# Exploring an antibody interface with a DUF1798 family protein

The target is a DUF1798 family protein from Bacillaceae: MEKHKLKELTEQLYKYNNEAHETFLNHRETGEKGDFFLEVKPFADQIKIICDEWEPLAVKWALQEKPKNLHPMQICNTAENIQMVSIRAFFPESSLKRFISHIQSIDFILRRMLEELDRE

The starting antibody Fv, with its heavy (HC) and light (LC) chains each numbered sequentially: VH: QVQLVQSGAEVKKPGASVKVSCKASGYNFTKAAYHWVRQAPGQGLEWIGYINGNDGGAYYNQKFKNRVTMTRDTSTSTAYMELSRLRSEDTAVYYCARIIIRKGPKPKRKVIWGQGTTLTVSS VL: DIQMTQSPSSLSASVGDRVTITCKASQSLTLGGYNFLNWYQQKPGKAPKLLIYAASNLGSGVPSRFSGSGSGTDFTLTISPVQAEDFATYYCQQTYDYPYTFGAGTKLELK

Predicted complex (target, then binder):
Amino acid sequence: MEKHKLKELTEQLYKYNNEAHETFLNHRETGEKGDFFLEVKPFADQIKIICDEWEPLAVKWALQEKPKNLHPMQICNTAENIQMVSIRAFFPESSLKRFISHIQSIDFILRRMLEELDRE
Amino acid sequence: QVQLVQSGAEVKKPGASVKVSCKASGYNFTKAAYHWVRQAPGQGLEWIGYINGNDGGAYYNQKFKNRVTMTRDTSTSTAYMELSRLRSEDTAVYYCARIIIRKGPKPKRKVIWGQGTTLTVSS
Amino acid sequence: DIQMTQSPSSLSASVGDRVTITCKASQSLTLGGYNFLNWYQQKPGKAPKLLIYAASNLGSGVPSRFSGSGSGTDFTLTISPVQAEDFATYYCQQTYDYPYTFGAGTKLELK
Repeated sequence: MEKHKLKELTEQLYKYNNEAHETFLNHRETGEKGDFFLEVKPFADQIKIICDEWEPLAVKWALQEKPKNLHPMQICNTAENIQMVSIRAFFPESSLKRFISHIQSIDFILRRMLEELDRE
Repeated sequence: QVQLVQSGAEVKKPGASVKVSCKASGYNFTKAAYHWVRQAPGQGLEWIGYINGNDGGAYYNQKFKNRVTMTRDTSTSTAYMELSRLRSEDTAVYYCARIIIRKGPKPKRKVIWGQGTTLTVSS
Repeated sequence: DIQMTQSPSSLSASVGDRVTITCKASQSLTLGGYNFLNWYQQKPGKAPKLLIYAASNLGSGVPSRFSGSGSGTDFTLTISPVQAEDFATYYCQQTYDYPYTFGAGTKLELK
């Protein structure tokens, strides 16, 4: 069932967004950059794989079910933003306020989707 | 195990410069930021700035602008802080510090401090 | 710069007591649910030791009798029960924005 798969992918992205948040706070505190091959690429590639499957399903769902205050453009922006933060999380020089703003925006959309997907 | 060992005590006259060293031993010297903090006698702690060990980028407290320079030497695993145009109010203990995350089931923060370098500025 | 106001400046306690130290920031230290506030312990002639990070998380090797709480501008360090080795000076520090700044300190003395 497409709705079950969409919920599963949305939950995965929600978890990865939280991991990106924690990753950034750790790197900011220690000053360490992420290792490209051991850390950055595997994390970013996994999120891209999920987004490539998630985005078309999420857009189709939003067009069909028309959930309140949850539009296809926000879903597309979320896919782009989570891929961006998945890389920036490993760089201590990233702007704190800008990074957290993106994390919060992503969190809001994914939470809203999960709430709507749990409705009958 | 990460240790930070600082250079010895310094006595300087006003107008001189001082360069304090902080030698790191243990894992991953070039992968961290090194902070400098000072404490005047009987006073609290004051943050001076940090240097990024990987690229040498530094950020300074504007209170010390144009008087502080931070450098590092990756071949000797040593961070440096130089303070110029010294005044009597620069008399303090100077610490270097590095934050690490201790791995385990519940990862936790730890700050590794140098032993401190006493600077006395007197005429 | 973010100003950090600690109170009290000193206090006396007996072993076994519950002690509370407060720290007030001139602006909020909370962003994205994270509190950019640390607590340090310092004994005479020694470097500071991290006790609490992110307002409420214990540093490595720090005993559970230390706890931190608060958010926004108001933060509290609690020691319960006080032990003989806890007589020291305590500092809060914000890591929200440069320059990082410390409170003036609270000296905990044996009654």

All structures and effects of sequence changes described here come from computer predictions, and none has been measured.

## 1. HC Asn54Asp and LC Tyr96Asn

What happens when we combine HC Asn54Asp in CDR-H2 with LC Tyr96Asn in CDR-L3? The pair is expected to reduce affinity, so we keep the starting design.

HC Asp54 forms a salt bridge with target Lys33, where asparagine only rested against it. But LC Asn96 gives up the tyrosine's backbone hydrogen bond to target Arg28 and its packing against Lys97, and HC Arg109 loses a hydrogen bond to target Asn26. These losses may outweigh the new salt bridge, though we cannot separate the two replacements.

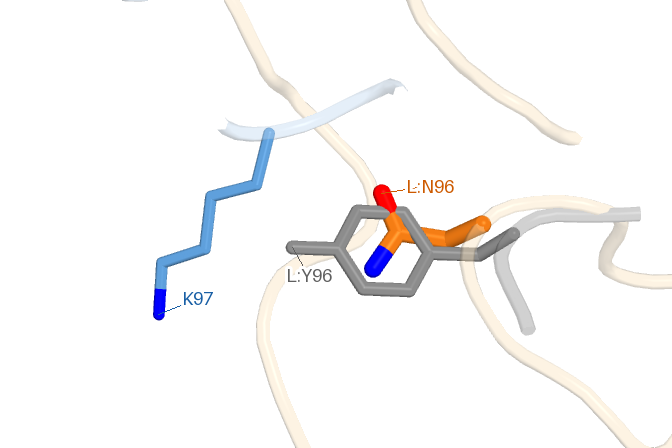
LC Tyr96Asn beside target Lys97, with the old side chain in gray, the new in orange and the target's residue in blue. Dashes in these pictures mark polar contacts in a single prediction; the text follows the consensus of the predictions, so the two can differ.

## 2. HC Asn52Arg

How does a long, positive side chain fare in CDR-H2, with HC Asn52Arg? This variant is a poorer predicted binder and is set aside.

The asparagine only grazes target Gly31 and Pro92. Arginine brings its charge close to target Lys33, also positive, and repulsion with nothing to offset it is a likely cause.

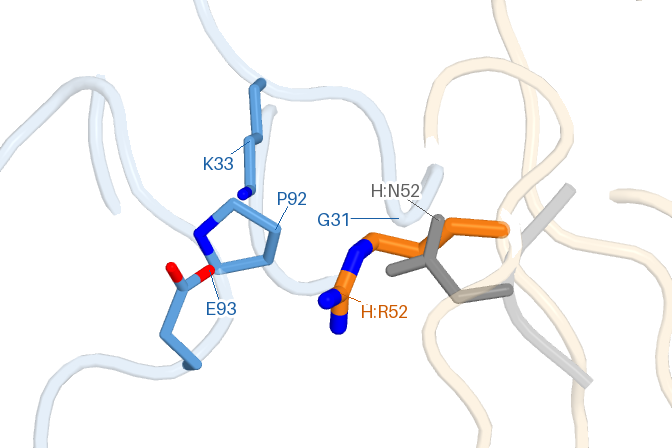
HC Asn52Arg with target Gly31, Lys33, Pro92 and Glu93.

## 3. HC Asn54Trp and HC Arg109Tyr

What about two aromatic rings, from HC Asn54Trp in CDR-H2 and HC Arg109Tyr in CDR-H3? The calculation strongly disfavors them, and the starting design stays.

Originally, HC Asn54 lies against target Lys33, while HC Arg109 hydrogen-bonds to target Asn26 and forms a salt bridge with Glu29. Tyrosine cannot supply that charge. Neither new ring is placed reliably, however, so we cannot tell what each does.

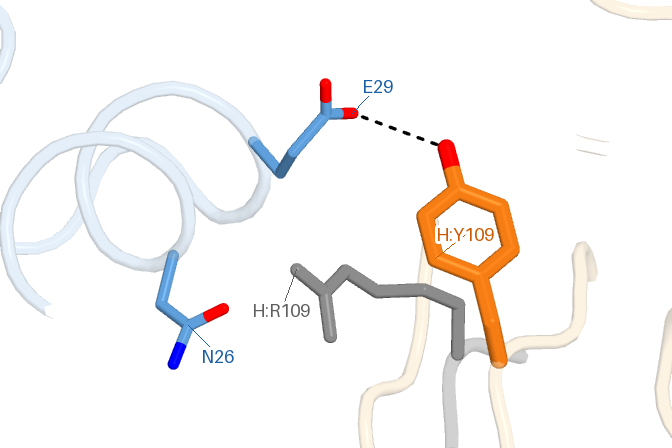
HC Arg109Tyr with target Asn26 and Glu29.

## 4. LC Tyr96Lys

What does LC Tyr96Lys do by trading a ring for a flexible, charged chain? It is expected to reduce affinity, and we leave it behind.

The backbone hydrogen bond to target Arg28 survives, but both this position and LC Leu31 stop packing against target Lys97. Asparagine also lost the contact from position 96, which suggests that the broad tyrosine ring suits the hydrocarbon stem of the target's lysine.

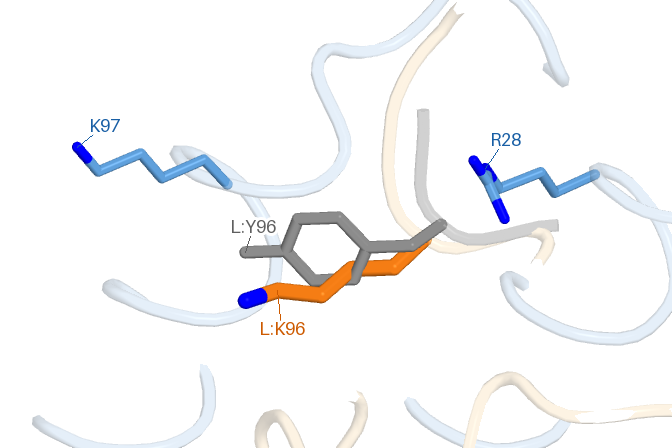
LC Tyr96Lys with target Arg28 and Lys97.

## 5. HC Asn54Ser and LC Thr95Asn

Where do two polar exchanges take us, HC Asn54Ser in CDR-H2 and LC Thr95Asn in CDR-L3? Together they give a better predicted binder, which becomes the best design so far.

The shorter HC Ser54 now only brushes target Lys33, and LC Asn95 retains the backbone hydrogen bond to target Arg28. Elsewhere, the backbones of HC Lys31 and target Glu32 become hydrogen-bonded. The gain may reflect a resettling against this target loop, but neither replacement can claim it alone.

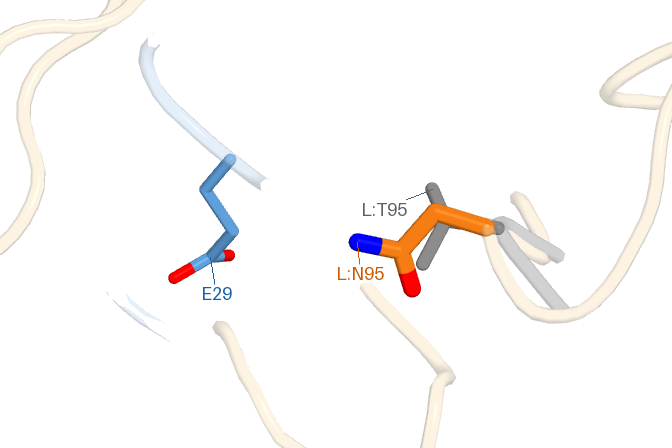
LC Thr95Asn with target Glu29.

## 6. HC Ile99Tyr and HC Arg109Gln

How does CDR-H3 respond to HC Ile99Tyr together with HC Arg109Gln? Predicted affinity falls sharply, and neither is kept.

HC Ile99 had nestled against target Glu29 and Thr30 at the end of a helix, with HC Arg109 bonding to target Asn26 and Glu29. The positions of the new side chains are uncertain, so crowding and lost charge are only possibilities. Both variants lacking HC Arg109 fare very poorly, although each carries a second replacement.

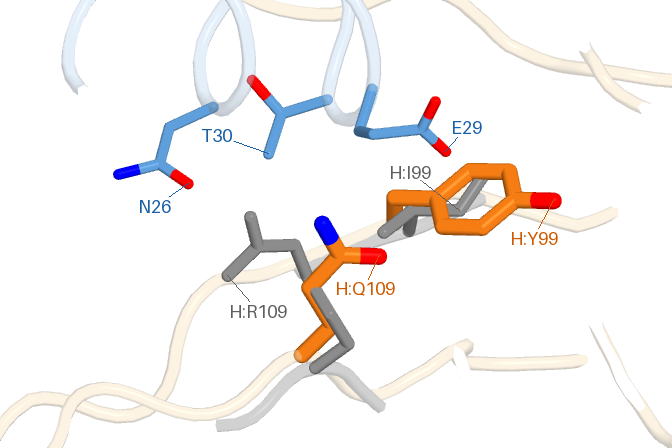
HC Ile99Tyr and HC Arg109Gln with target Asn26, Glu29 and Thr30.

## 7. HC Asn52Arg

What does HC Asn52Arg do with HC Ser54 and LC Asn95 in place? Predicted binding is about the same, so the best design so far keeps its asparagine.

Both side chains hydrogen-bond to the backbone of target Gly31. Arginine also lies along target Gly31, Glu32 and Lys33 and forms a salt bridge with Glu93, while other HC residues gain contacts with target Thr30 and Gly31. Yet its charge sits near target Lys33, and HC Lys31 and Ala33 lose their backbone hydrogen bonds to the target. Gains and losses appear to cancel.

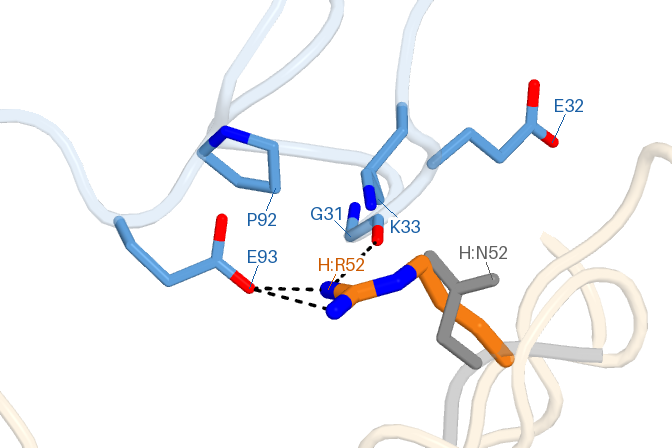
HC Asn52Arg with target Gly31, Glu32, Lys33, Pro92 and Glu93, the old binder overlaid on the new pose.

## 8. LC Asp97Asn

What follows when LC Asp97Asn removes a negative charge from CDR-L3? The calculation shows no real preference, and the aspartate stays.

It had only glancing contact with target Arg28, and asparagine makes no lasting contact. Neighboring LC Tyr96 picks up packing against target Leu96, but position 97 itself seems peripheral.

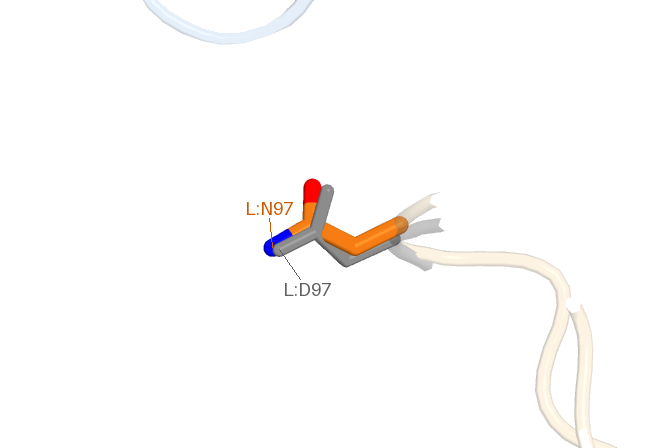
LC Asp97Asn, with no target residue near enough to draw.

## 9. HC Arg102Asn

And if HC Arg102Asn removes a positive charge from CDR-H3? Expected affinity is essentially unchanged, and the replacement is not carried forward.

Neither side chain engages the target consistently, which probably explains the result. A residue can belong to a CDR without belonging to the interface.

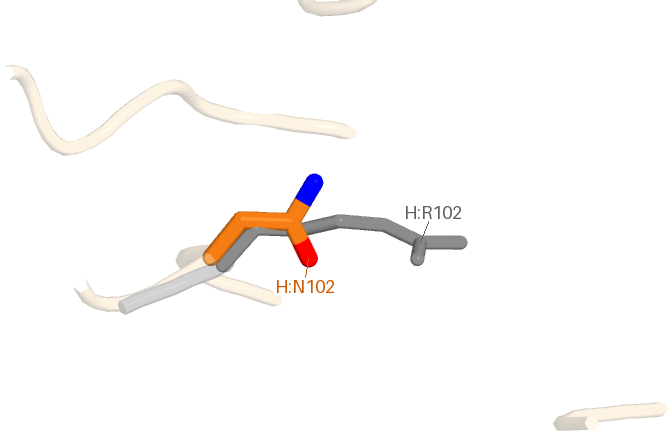
HC Arg102Asn, with no target residue within drawing range.

## 10. HC Ile99Val

What is the effect of trimming one carbon with HC Ile99Val? The variant is a comparable predicted binder, so we retain isoleucine.

Valine rests against target Glu29 and Thr30 just as isoleucine does. Either branched, nonpolar side chain seems able to cover this patch.

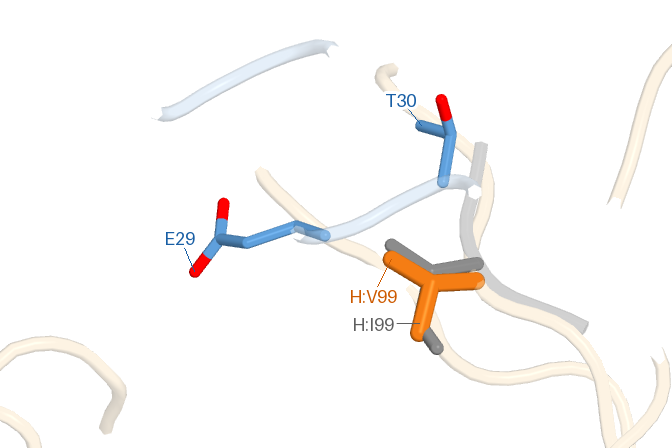
HC Ile99Val with target Glu29 and Thr30.

## 11. LC Tyr100Arg

What comes of exchanging a ring for a charged chain in CDR-L3, with LC Tyr100Arg? It is expected to enhance affinity and joins the best design so far.

Tyrosine scarcely reached target Arg28, whereas arginine hydrogen-bonds to the backbone of both Arg28 and Glu29. Carbonyl oxygens at the end of a helix often lack partners, so a long, positive donor plausibly suits them. The interface also shifts: HC Lys31 gains a salt bridge with target Glu39, and HC Ala33 settles against target Gly31 and Glu32. Both lose backbone hydrogen bonds to the target, as does LC Asn95.

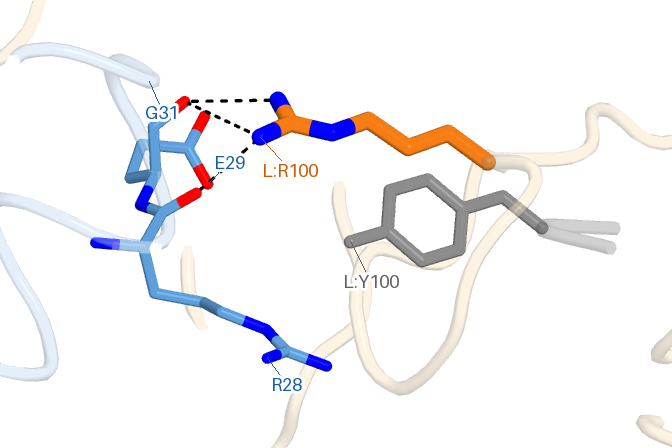
LC Tyr100Arg with target Arg28, Glu29 and Gly31.

## 12. HC Lys31Asn

How does a shorter, neutral side chain do in CDR-H1, with HC Lys31Asn? Predicted affinity holds roughly level, and we stay with lysine.

The salt bridge to target Glu39 disappears, leaving asparagine in faint contact with Glu32. HC Asn52 also loses its hydrogen bond to the backbone of target Lys33. The contacts do not explain why this costs so little, though salt bridges exposed to water often contribute little.

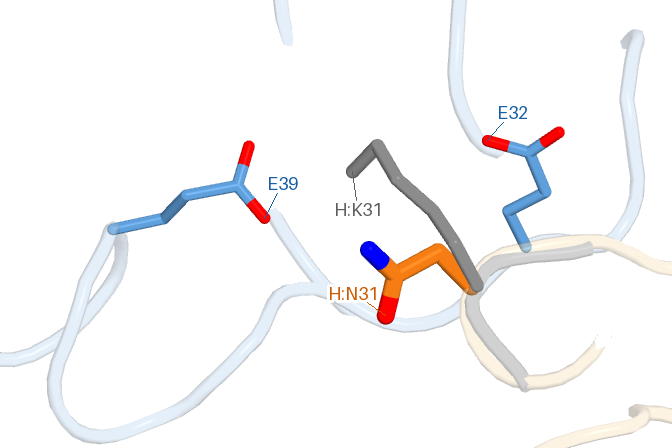
HC Lys31Asn with target Glu32 and Glu39.

## 13. HC Arg98Asn and LC Arg100His

What if we make HC Arg98Asn in CDR-H3 and LC Arg100His in CDR-L3? The pair is disfavored by the calculation, so both arginines stay.

HC Asn98 loses the salt bridge to target Glu32, and LC His100 loses the hydrogen bonds to the backbone of target Arg28 and Glu29. HC Lys31, HC Asn52 and LC Asn38 also give up polar contacts. The shorter side chains may lack the necessary reach and charge, but we cannot divide the cost between them.

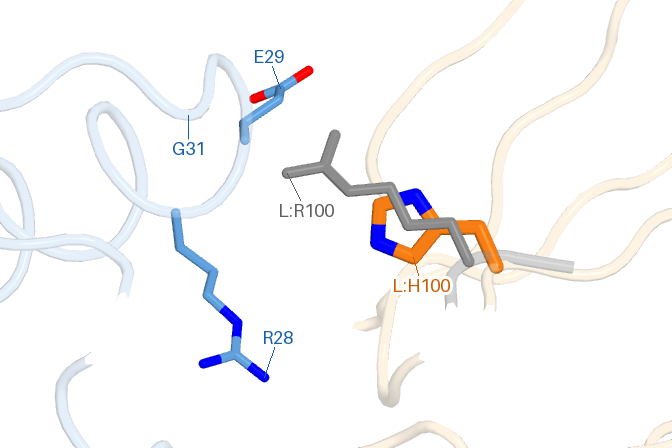
LC Arg100His with target Arg28, Glu29 and Gly31.

## 14. HC Asn52Arg

What does HC Asn52Arg do with LC Arg100 present? Here it is favored by the calculation, and we carry it forward.

Asparagine touched target Lys33 and hydrogen-bonded to the backbone of Gly31 and Lys33. Arginine keeps the Gly31 bond and stretches along Gly31, Glu32 and Lys33, now without a close approach of like charges. LC Asn95 regains its backbone hydrogen bond to target Arg28, although HC Lys31 and Arg98 lose their salt bridges. Only LC Tyr100Arg distinguishes this sequence from variant 7, so that replacement may seat the antibody in a way that accommodates HC Arg52.

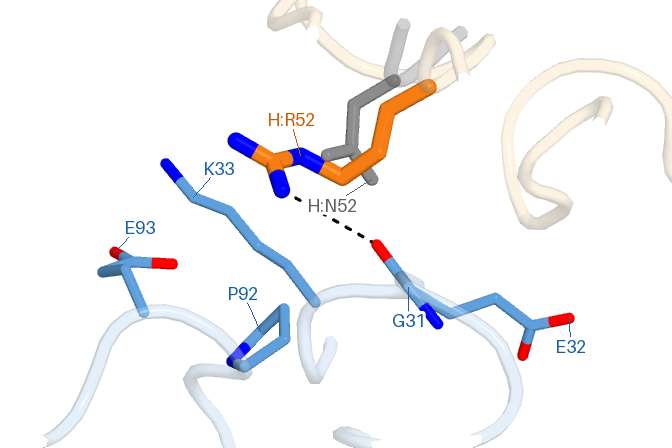
HC Asn52Arg with target Gly31, Glu32, Lys33, Pro92 and Glu93.

## What this target asks of a binder

The best design overall combines HC Asn52Arg, HC Asn54Ser, LC Thr95Asn and LC Tyr100Arg. It is a far better predicted binder than the start, with a confidently modelled interface.

Its sequence is: VH: QVQLVQSGAEVKKPGASVKVSCKASGYNFTKAAYHWVRQAPGQGLEWIGYIRGSDGGAYYNQKFKNRVTMTRDTSTSTAYMELSRLRSEDTAVYYCARIIIRKGPKPKRKVIWGQGTTLTVSS VL: DIQMTQSPSSLSASVGDRVTITCKASQSLTLGGYNFLNWYQQKPGKAPKLLIYAASNLGSGVPSRFSGSGSGTDFTLTISPVQAEDFATYYCQQNYDYPRTFGAGTKLELK

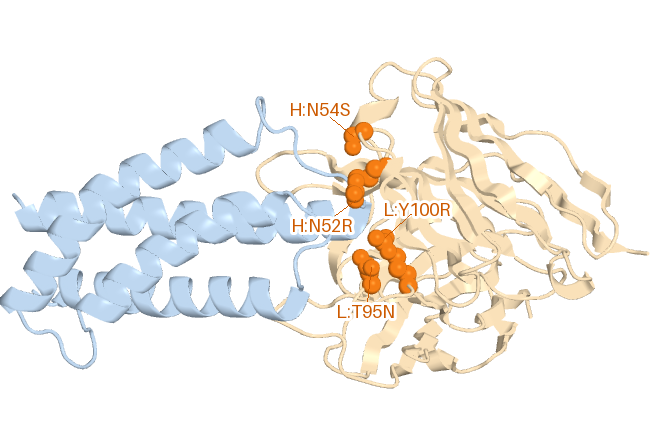
The whole final complex, with the target in pale blue, the binder in pale orange and side chains that differ from the start as orange spheres.

The predictions favor hydrogen-bond donors around the target's helix end and the loop beyond it. LC Arg100 meets the backbone of target Arg28 and Glu29, HC His35 that of target Thr30, and HC Arg52 that of target Gly31. HC Arg109 offers a positive charge to target Glu29, which also bonds with LC Asn38 and Asn95, while HC Asp55 offers a negative charge to target Lys33.

The favored packing comes from branched and aromatic side chains. Isoleucine or valine at HC position 99, along with HC Ile101, covers the helix end. LC Leu31, Tyr34, Phe36 and Tyr96 cover the patch formed by target Leu25, Leu96, Lys97 and Ile100.

The calculations argue against giving up the LC Tyr96 ring and, on the evidence of paired replacements only, against removing HC Arg109. They also discourage an uncompensated positive charge near target Lys33. HC Arg52 is favored only in the design containing LC Arg100, so a side chain is best judged together with the rest of its interface.